The starting design is a 65-residue minibinder with three helices and a short strand, and it lies across a relaxase/mobilization nuclease domain-containing protein from Lentilactobacillus hilgardii.

Target sequence: MATTHIKRSTSASRLVNYAEKRAVKQDGLNLDIQYAKSEFKQVRDIYGNPGRTQAYASRIAFSPLEFNPKDPHDQTTVLAVAKEVYAKAYPNQQVALYEHADTDSLHVHAVIGAINLETGQKCTVIGINTVIT

Starting binder: MTEEELVEEFAERSGLPKDSQQARAFVRAALEVAEERGDDKLQRALYALIQNGAAVLAFPEEEEE

Structure prediction before any mutation:
């Protein structure tokens, strides 16, 4: 794995491009996945995103002991389950979900828009910049 | 394991502070889905996901060329 934590990004479009390229399935929360980049931008244009962070990236993996990455039914189930989790966890955020199946396990990549749709303000997603000591 | 213990473990594995609201929201969401689905396979997978954390793959924040 390249990292072990949630990461801020200054370009939602680059996150989408990267995740979409290898996706076997995709879906959206509070946005139409076919137009994810433009819908993220529309929200930023409406509310004015003054900070540098446009989106957060996360990646969750489902055990190959439970789900076979080559099985289309498991692919559908895993994406649906992931969508339910993100819908409950971040109900006021745009989330673009991209499922990858090209490794030993099914992974769901989430691009989470930084702006809270209810308040119009930047979400306070705490990343790696919190001092531990 | 208590919910608080699951949140702390998830946060640590995900690179988030132990008191992260985002980690807590994610763990609660996963537990709720596990209860709602009632499928042993899905419940095991969701508990494993919570315990393994969400790894952030560094999508390259590469400069556009």
């Amino acid at each position: 794995m390249a990292t072990t934590h949630i990461k801020r990004s200054t370009s939602a479009s680059r996150l989408v491009n990267y995740a979409e390229k290898r996706a076997v399935k995709q879906d959206g929360l509070n946005l139409d996945i076919q137009y994810a980049k433009s819908e993220f931008k529309q929200v930023r244009d409406i509310y004015g995103n003054p900070g540098r962070t446009q989106a957060y990236a996360s990646r969750i993996a489902f055990s190959p002991l439970e789900f076979n990455p080559k099985d289309p039914h498991d692919q559908t189930t895993v994406l649906a389950v992931a969508k339910e989790v993100y819908a409950k966890a971040y109900p006021n955020q745009q989330v673009a979900l991209y499922e990858h199946a090209d490794t030993d396990s099914l992974h769901v990549h989430a691009v989470i828009g930084a702006i809270n749709l209810e308040t119009g303000q930047k979400c306070t997603v705490i990343g790696i910049n919190t001092v531990i000591t | 394991m208590t919910e608080e213990e699951l949140v702390e473990e998830f946060a640590e594995r995900s690179g988030l502070p132990k008191d992260s609201q985002q980690a807590r929201a994610f763990v609660r969401a996963a537990l709720e889905v596990a209860e709602e689905r009632g499928d042993d396979k899905l419940q095991r997978a969701l508990y494993a996901l919570i315990q393994n954390g969400a790894a952030v793959l560094a999508f390259p924040e590469e400069e556009e060329e």

The binder's second helix lays Phe26, Ala29 and Val33 against a largely hydrophobic surface around the target's Val85, while its Glu32, Glu36 and Arg37 form salt bridges with the target's Lys88 and Glu84. The third helix covers target residues Phe62, Phe67 and Val81 and reaches the acidic Glu66 and Asp74. Beyond it, the binder's strand runs alongside the target strand carrying Arg59.

All structures and outcomes here are computed, and none has been checked by experiment. Each design modifies the running best, initially this starting sequence, and is compared with it.

What does K41R do in the third helix? Predicted affinity stays about level. Like the lysine, the arginine forms a salt bridge with the target's Asp74, hydrogen bonds to the backbone of Glu66 and rests against Glu66 and Phe67. Either long, positive side chain seems to suit this acidic spot.

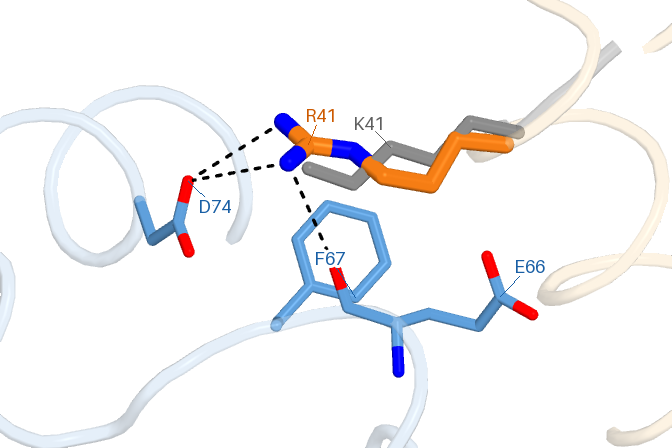
K41R beside the target's Glu66, Phe67 and Asp74, with the old side chain gray, the new one orange and target residues blue. In every panel, a dashed line is a polar contact in that particular model; the text counts only contacts that most of the models share.

How do S14T, A30M and E32D fare together? They make little difference to predicted affinity, though the pose shifts. Binder position 14 still only grazes the target, and Met30 meets the target's Val85 as the alanine did. The shorter Asp32 touches the target's Lys88 without forming the salt bridge, so that pairing may be dispensable.

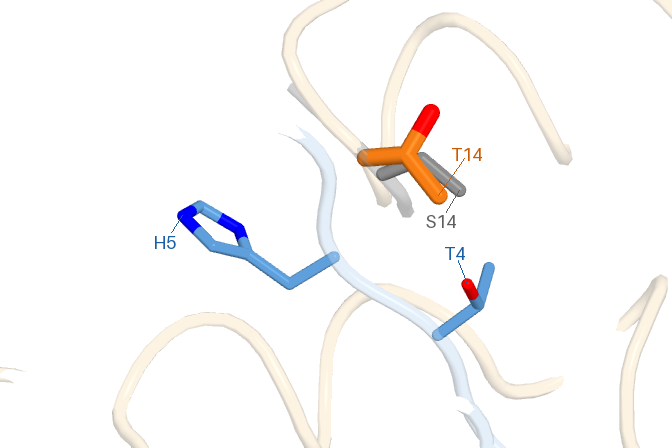
S14T with the target's Thr4 and His5.

What about R37S, K41E and L49Y? Predicted affinity falls sharply, and the binder can no longer be placed with confidence. The old Arg37 and Lys41 paired with the target's Glu84 and Asp74, while Leu49 lay against its Ile60 and Phe62. Putting a negative charge beside Asp74 and Glu66 is a plausible cause, but three simultaneous changes leave the blame unsettled.

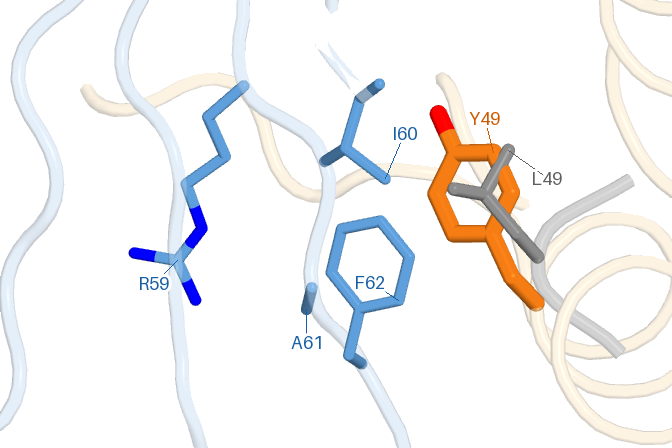
L49Y among the target's Arg59, Ile60, Ala61 and Phe62.

How does the third helix take A45Y? Predicted affinity falls. The alanine sat against the target's Glu66 and Phe67. In a shifted pose, the tyrosine keeps Phe67, reaches Phe62 and Ser63, and hydrogen bonds to the backbone of Ala61. Those additions apparently do not make up for disturbing a close fit.

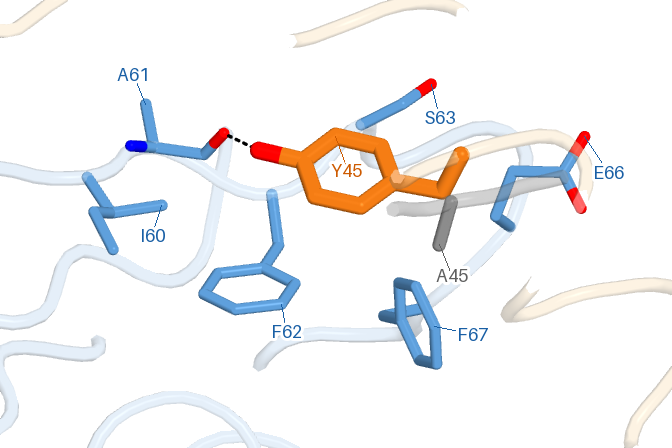
A45Y with the target's Ile60 through Ser63, Glu66 and Phe67.

What comes of A25L, A55I and E62D? The binder shifts, with predicted affinity essentially unchanged. Leu25 only brushes the target's Ala89, as the alanine did, and Asp62 makes glancing contact with its Ser9 and Thr10. Ile55 lacks the backbone hydrogen bond that Ala55 made to the target's Arg59, at no evident net cost.

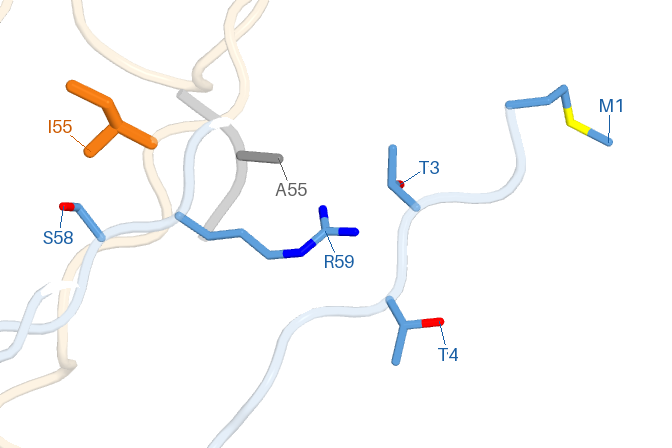
A55I near the target's Met1, Thr3, Thr4, Ser58 and Arg59.

Does E62R, a charge reversal in the binder's tail, matter? Predicted affinity hardly moves. Neither side chain holds a steady contact with the target, which probably explains the indifference. The pose adjusts, bringing the binder's Leu42 against the target's Thr77 and its Leu57 against Ser58.

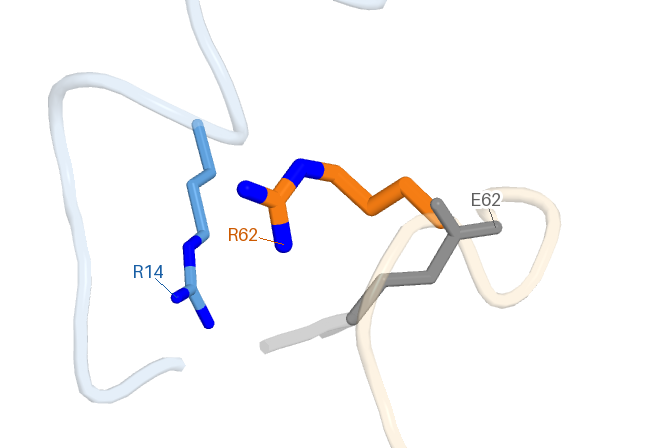
E62R and the target's Arg14.

What happens with L46I in the third helix? Predicted affinity holds steady. Isoleucine takes over the leucine's contact with the target's Val81, and this hydrophobic patch appears to accept either shape.

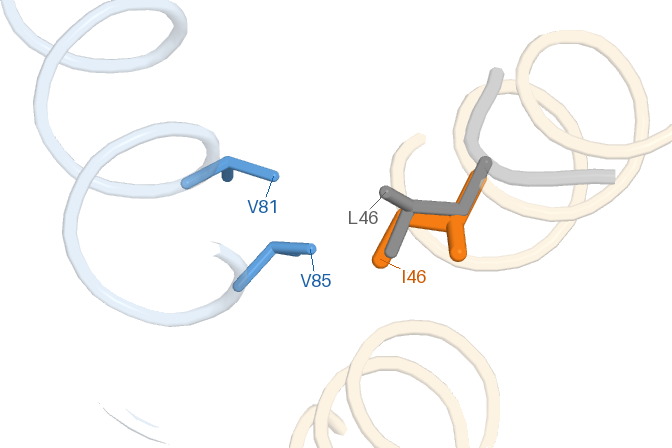
L46I next to the target's Val81 and Val85.

And E63Q, near the end of the chain? Predicted affinity is much the same. The glutamate had no lasting partner, and the glutamine merely skims the target's Lys7. The pose moves and the binder's Glu64 meets the target's Arg52, but these tail contacts seem to count for little.

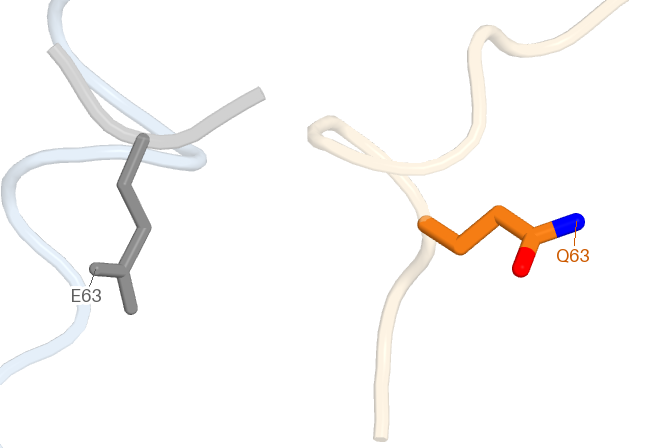
E63Q, with the old binder laid onto the new pose and no target residue close enough to draw.

Where do A30T, V33P and E63W lead? Predicted affinity falls. Val33 touched the target's Glu84, Val85 and Lys88, whereas Pro33 keeps only Lys88. The binder's Ala29 also leaves Val85, and Thr30 hardly reaches it, though Trp63 finds the target's Ile6. Proline lacks the backbone hydrogen that a helix needs, making it the likeliest culprit, but it is not tested alone.

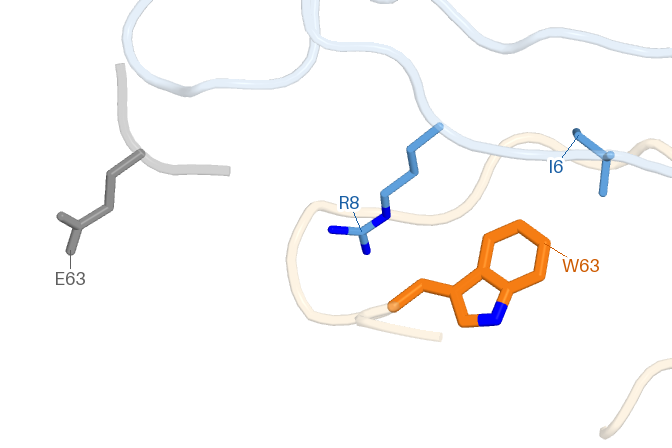
E63W with the target's Ile6 and Arg8, the old binder laid onto the new pose.

What is the effect of K41R, L42V and A54Q? Predicted affinity rises, and this design becomes the running best, with all three changes carried forward. Arg41 keeps the salt bridge to the target's Asp74 and the hydrogen bond to Glu66. The smaller Val42 stays on the target's Val81 but releases Phe67, and Gln54 loses the alanine's faint contacts.

Elsewhere, the binder's Glu36 no longer sits close to the target's Glu84, which may relieve some repulsion. Since K41R alone made no real difference, the gain presumably involves the other changes or the combination.

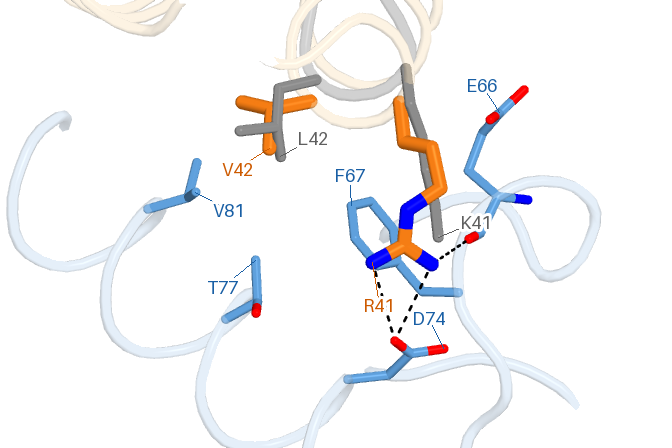
K41R and L42V with the target's Glu66, Phe67, Asp74, Thr77 and Val81.

How does the new running best respond to Q22I, A29F and E61T? Predicted affinity falls steeply. Ala29 fitted against the target's Val85, Lys88 and Ala89, but Phe29 misses Val85, and the binder's Phe26 loses the target's Tyr86. Ile22 trades the target's Ile126 for Ile128, while Thr61 gains a backbone hydrogen bond with its Tyr56. The new ring may prop the second helix out of place, though the changes cannot be separated.

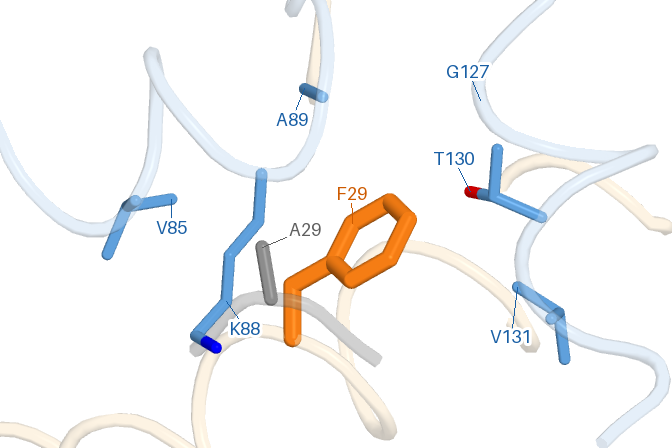
A29F with the target's Val85, Lys88, Ala89, Gly127, Thr130 and Val131.

What do V33M, R37K and L49W bring? A large fall in predicted affinity. Met33 adds the target's Val81 to its contacts, while Lys37 gives up Val81 and keeps the Glu84 salt bridge. Trp49 spreads from the target's Ile60 onto Phe62 and Val81 and hydrogen bonds to the backbone of Ala61. However, the pose shifts and the binder's Phe26 comes off Ile60, suggesting that the added bulk displaces existing packing.

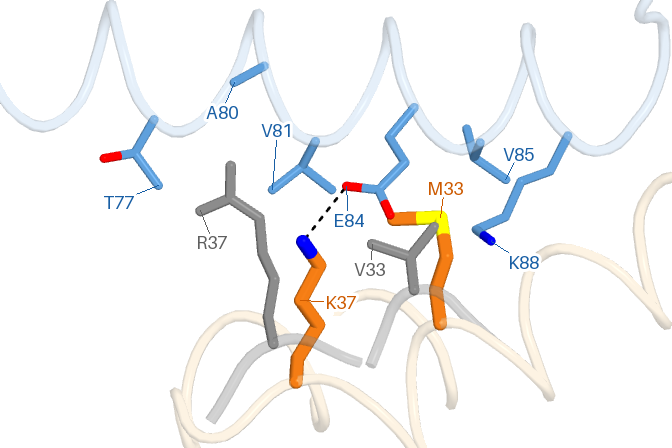
V33M and R37K with the target's Thr77, Ala80, Val81, Glu84, Val85 and Lys88.

What follows from A29Q, R44E and V56L? Predicted affinity falls a long way, and no reliable pose emerges. Val56 had only brushed the target's Arg59, so suspicion rests more on the other changes. Gln29 brings a larger, polar group to the snug site by the target's Val85 and Ala89, and Glu44 replaces a salt bridge to its Glu66 with likely repulsion.

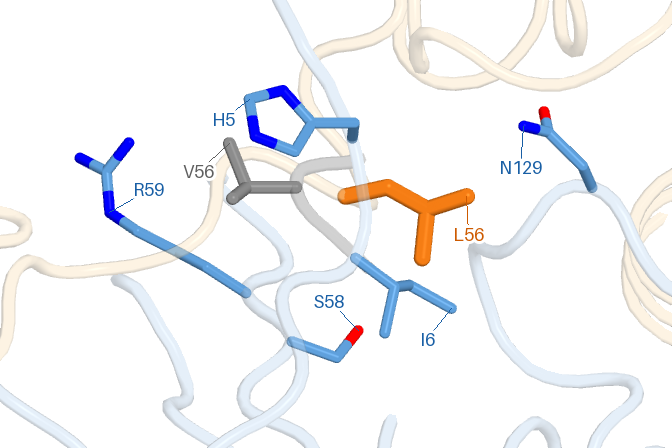
V56L with the target's His5, Ile6, Ser58, Arg59 and Asn129.

How about R37S, F59L and E61Q? On balance, predicted affinity is unchanged. Ser37 abandons the arginine's contacts with the target's Val81 and Glu84. Leu59 moves from the phenylalanine's place on the target's Ala57 to Lys7, Arg8, Ser9, Leu15 and Tyr56, while Gln61 stays peripheral. Either Arg37 is expendable or the new packing compensates, so R37S need not have caused the earlier collapse.

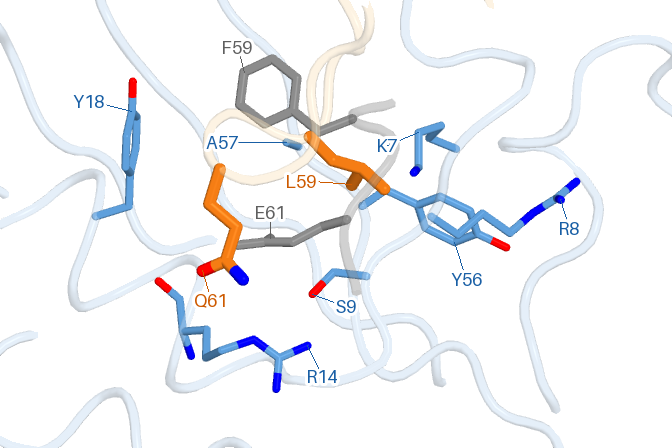
F59L and E61Q with the target's Lys7, Arg8, Ser9, Arg14, Tyr18, Tyr56 and Ala57.

What happens under V42A, L49I and L57Y? Predicted affinity remains about where it was. Ala42 has only a faint hold on the target's Val81, while Ile49 keeps Ile60 and adds Phe62. Tyr57 makes a backbone hydrogen bond with the target's Ala57, and the binder's Ala55 makes one with Arg59. Closer strand pairing may offset the thinner packing at position 42.

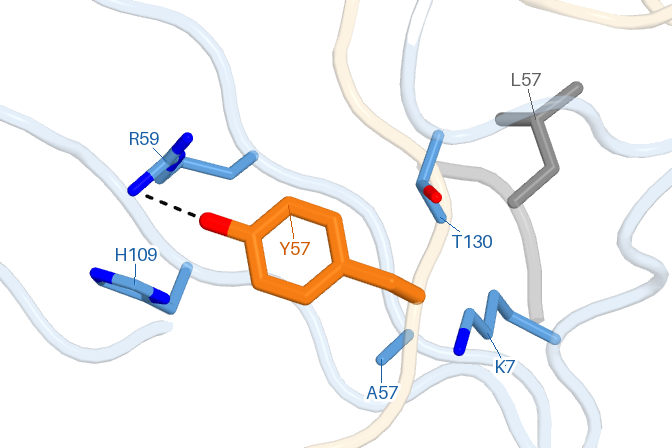
L57Y with the target's Lys7, Ala57, Arg59, His109 and Thr130, the old binder laid onto the new pose.

What does S14I do in the first helix? Predicted affinity rises, making this the running best, and Ile14 is carried forward. Neither serine nor isoleucine touches the target steadily, so direct contact does not explain the gain. The pose shifts: the binder's Gln54 forms a backbone hydrogen bond with the target's Ala61, and Val56 settles against Arg59, while Phe59 leaves Ala57. Isoleucine may alter the binder's own packing and so reposition its strand, something the earlier design with threonine gave no sign of.

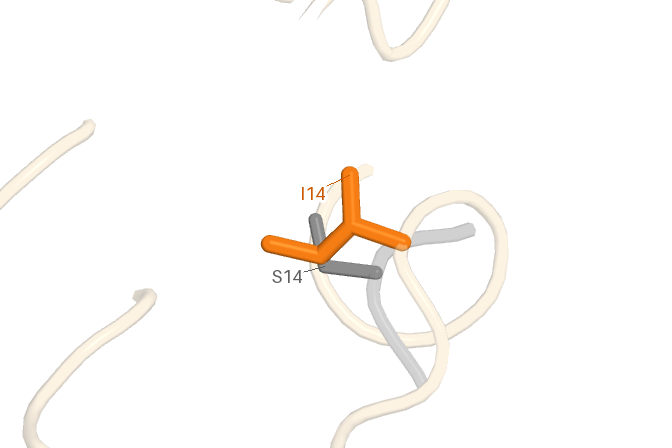
S14I, with no target residue close enough to draw.

How does F26V play out in the second helix? Predicted affinity falls. The phenylalanine spanned the target's Ile60, Val85 and Tyr86, and the valine reaches none of them, touching Ile128 instead. The binder's Ala45 also slips from the target's Glu66 and Phe67 to Phe62. The large ring seems to fill a hydrophobic pocket and help hold both helices in position.

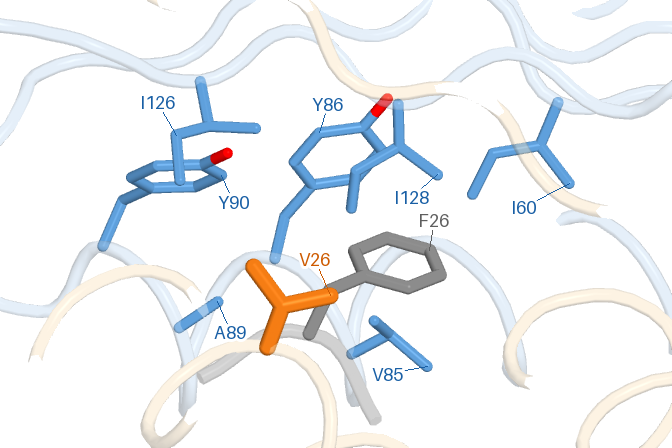
F26V with the target's Ile60, Val85, Tyr86, Ala89, Tyr90, Ile126 and Ile128.

And what of A45V? Predicted affinity falls heavily. Valine keeps the target's Glu66 and Phe67 and adds Ala2 and Phe62, but the pose moves. The binder's Arg44 stops packing against Glu66, Leu46 leaves Phe62, and Gln54 loses its backbone bond to Ala61. Together with the tyrosine result, this suggests a site with little room beyond a methyl group. Valine's branching also suits a helix less well than alanine does.

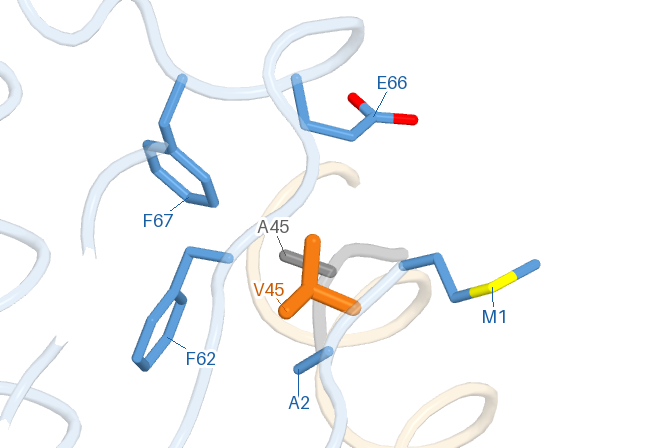
A45V with the target's Met1, Ala2, Phe62, Glu66 and Phe67.

Does A25V make a difference? Predicted affinity shows no real change. The valine firms up the alanine's light touch on the target's Ala89 as the pose shifts. Leucine was also accommodated here in an earlier combination, so this position probably has room to spare.

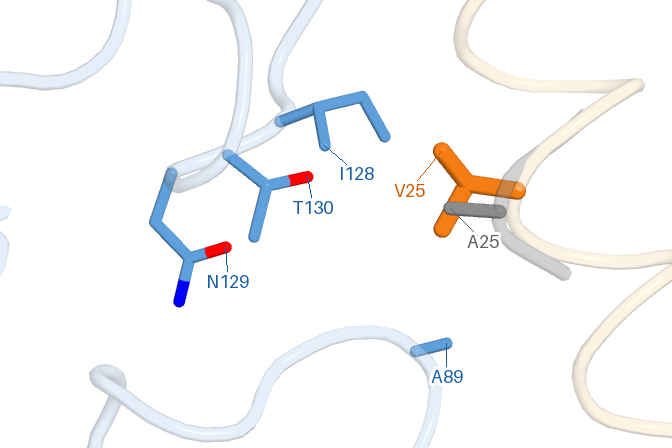
A25V with the target's Ala89, Ile128, Asn129 and Thr130.

The best design overall carries S14I, K41R, L42V and A54Q. Its predicted affinity is far above that of the start, and its interface is modelled with confidence.

Final binder: MTEEELVEEFAERIGLPKDSQQARAFVRAALEVAEERGDDRVQRALYALIQNGQAVLAFPEEEEE

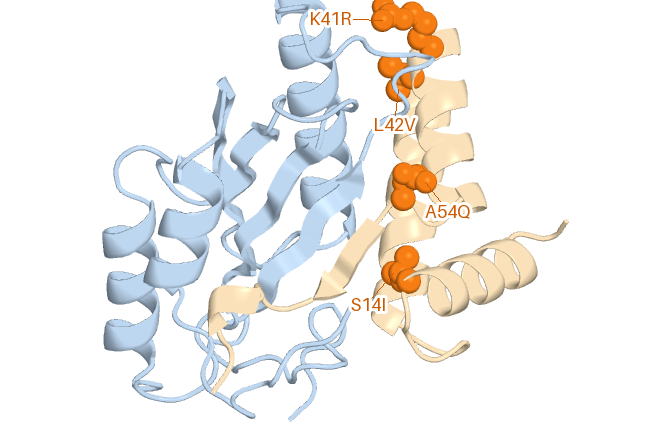
The whole final complex, with the target pale blue, the binder pale orange and side chains that differ from the start as orange spheres.

For this target, the predictions favor a closely fitted hydrophobic center. The binder wants a large ring at position 26, against the target's Ile60, Val85 and Tyr86, and alanine at 45, against Glu66 and Phe67. Alanine at 29 and valine at 33 suit the surface around the target's Val85, and modest aliphatic side chains at 42, 46 and 49 cover its Val81, Phe62 and Ile60.

Around that center, the favored designs keep positive side chains at 41 and 44, facing the target's Asp74 and Glu66. The salt bridges from binder positions 32 and 37 look more negotiable, as does the tail. Isoleucine at 14 is favored, apparently indirectly, and the best design pairs the backbones of its Gln54 and Val56 with the target's Ala61 and Arg59.

The clearest things to avoid are shrinking Phe26 and enlarging Ala45. On the weaker evidence of combined changes, the predictions also disfavor bigger residues at 29, proline at 33, aromatic rings at 49 and acids at 41 or 44.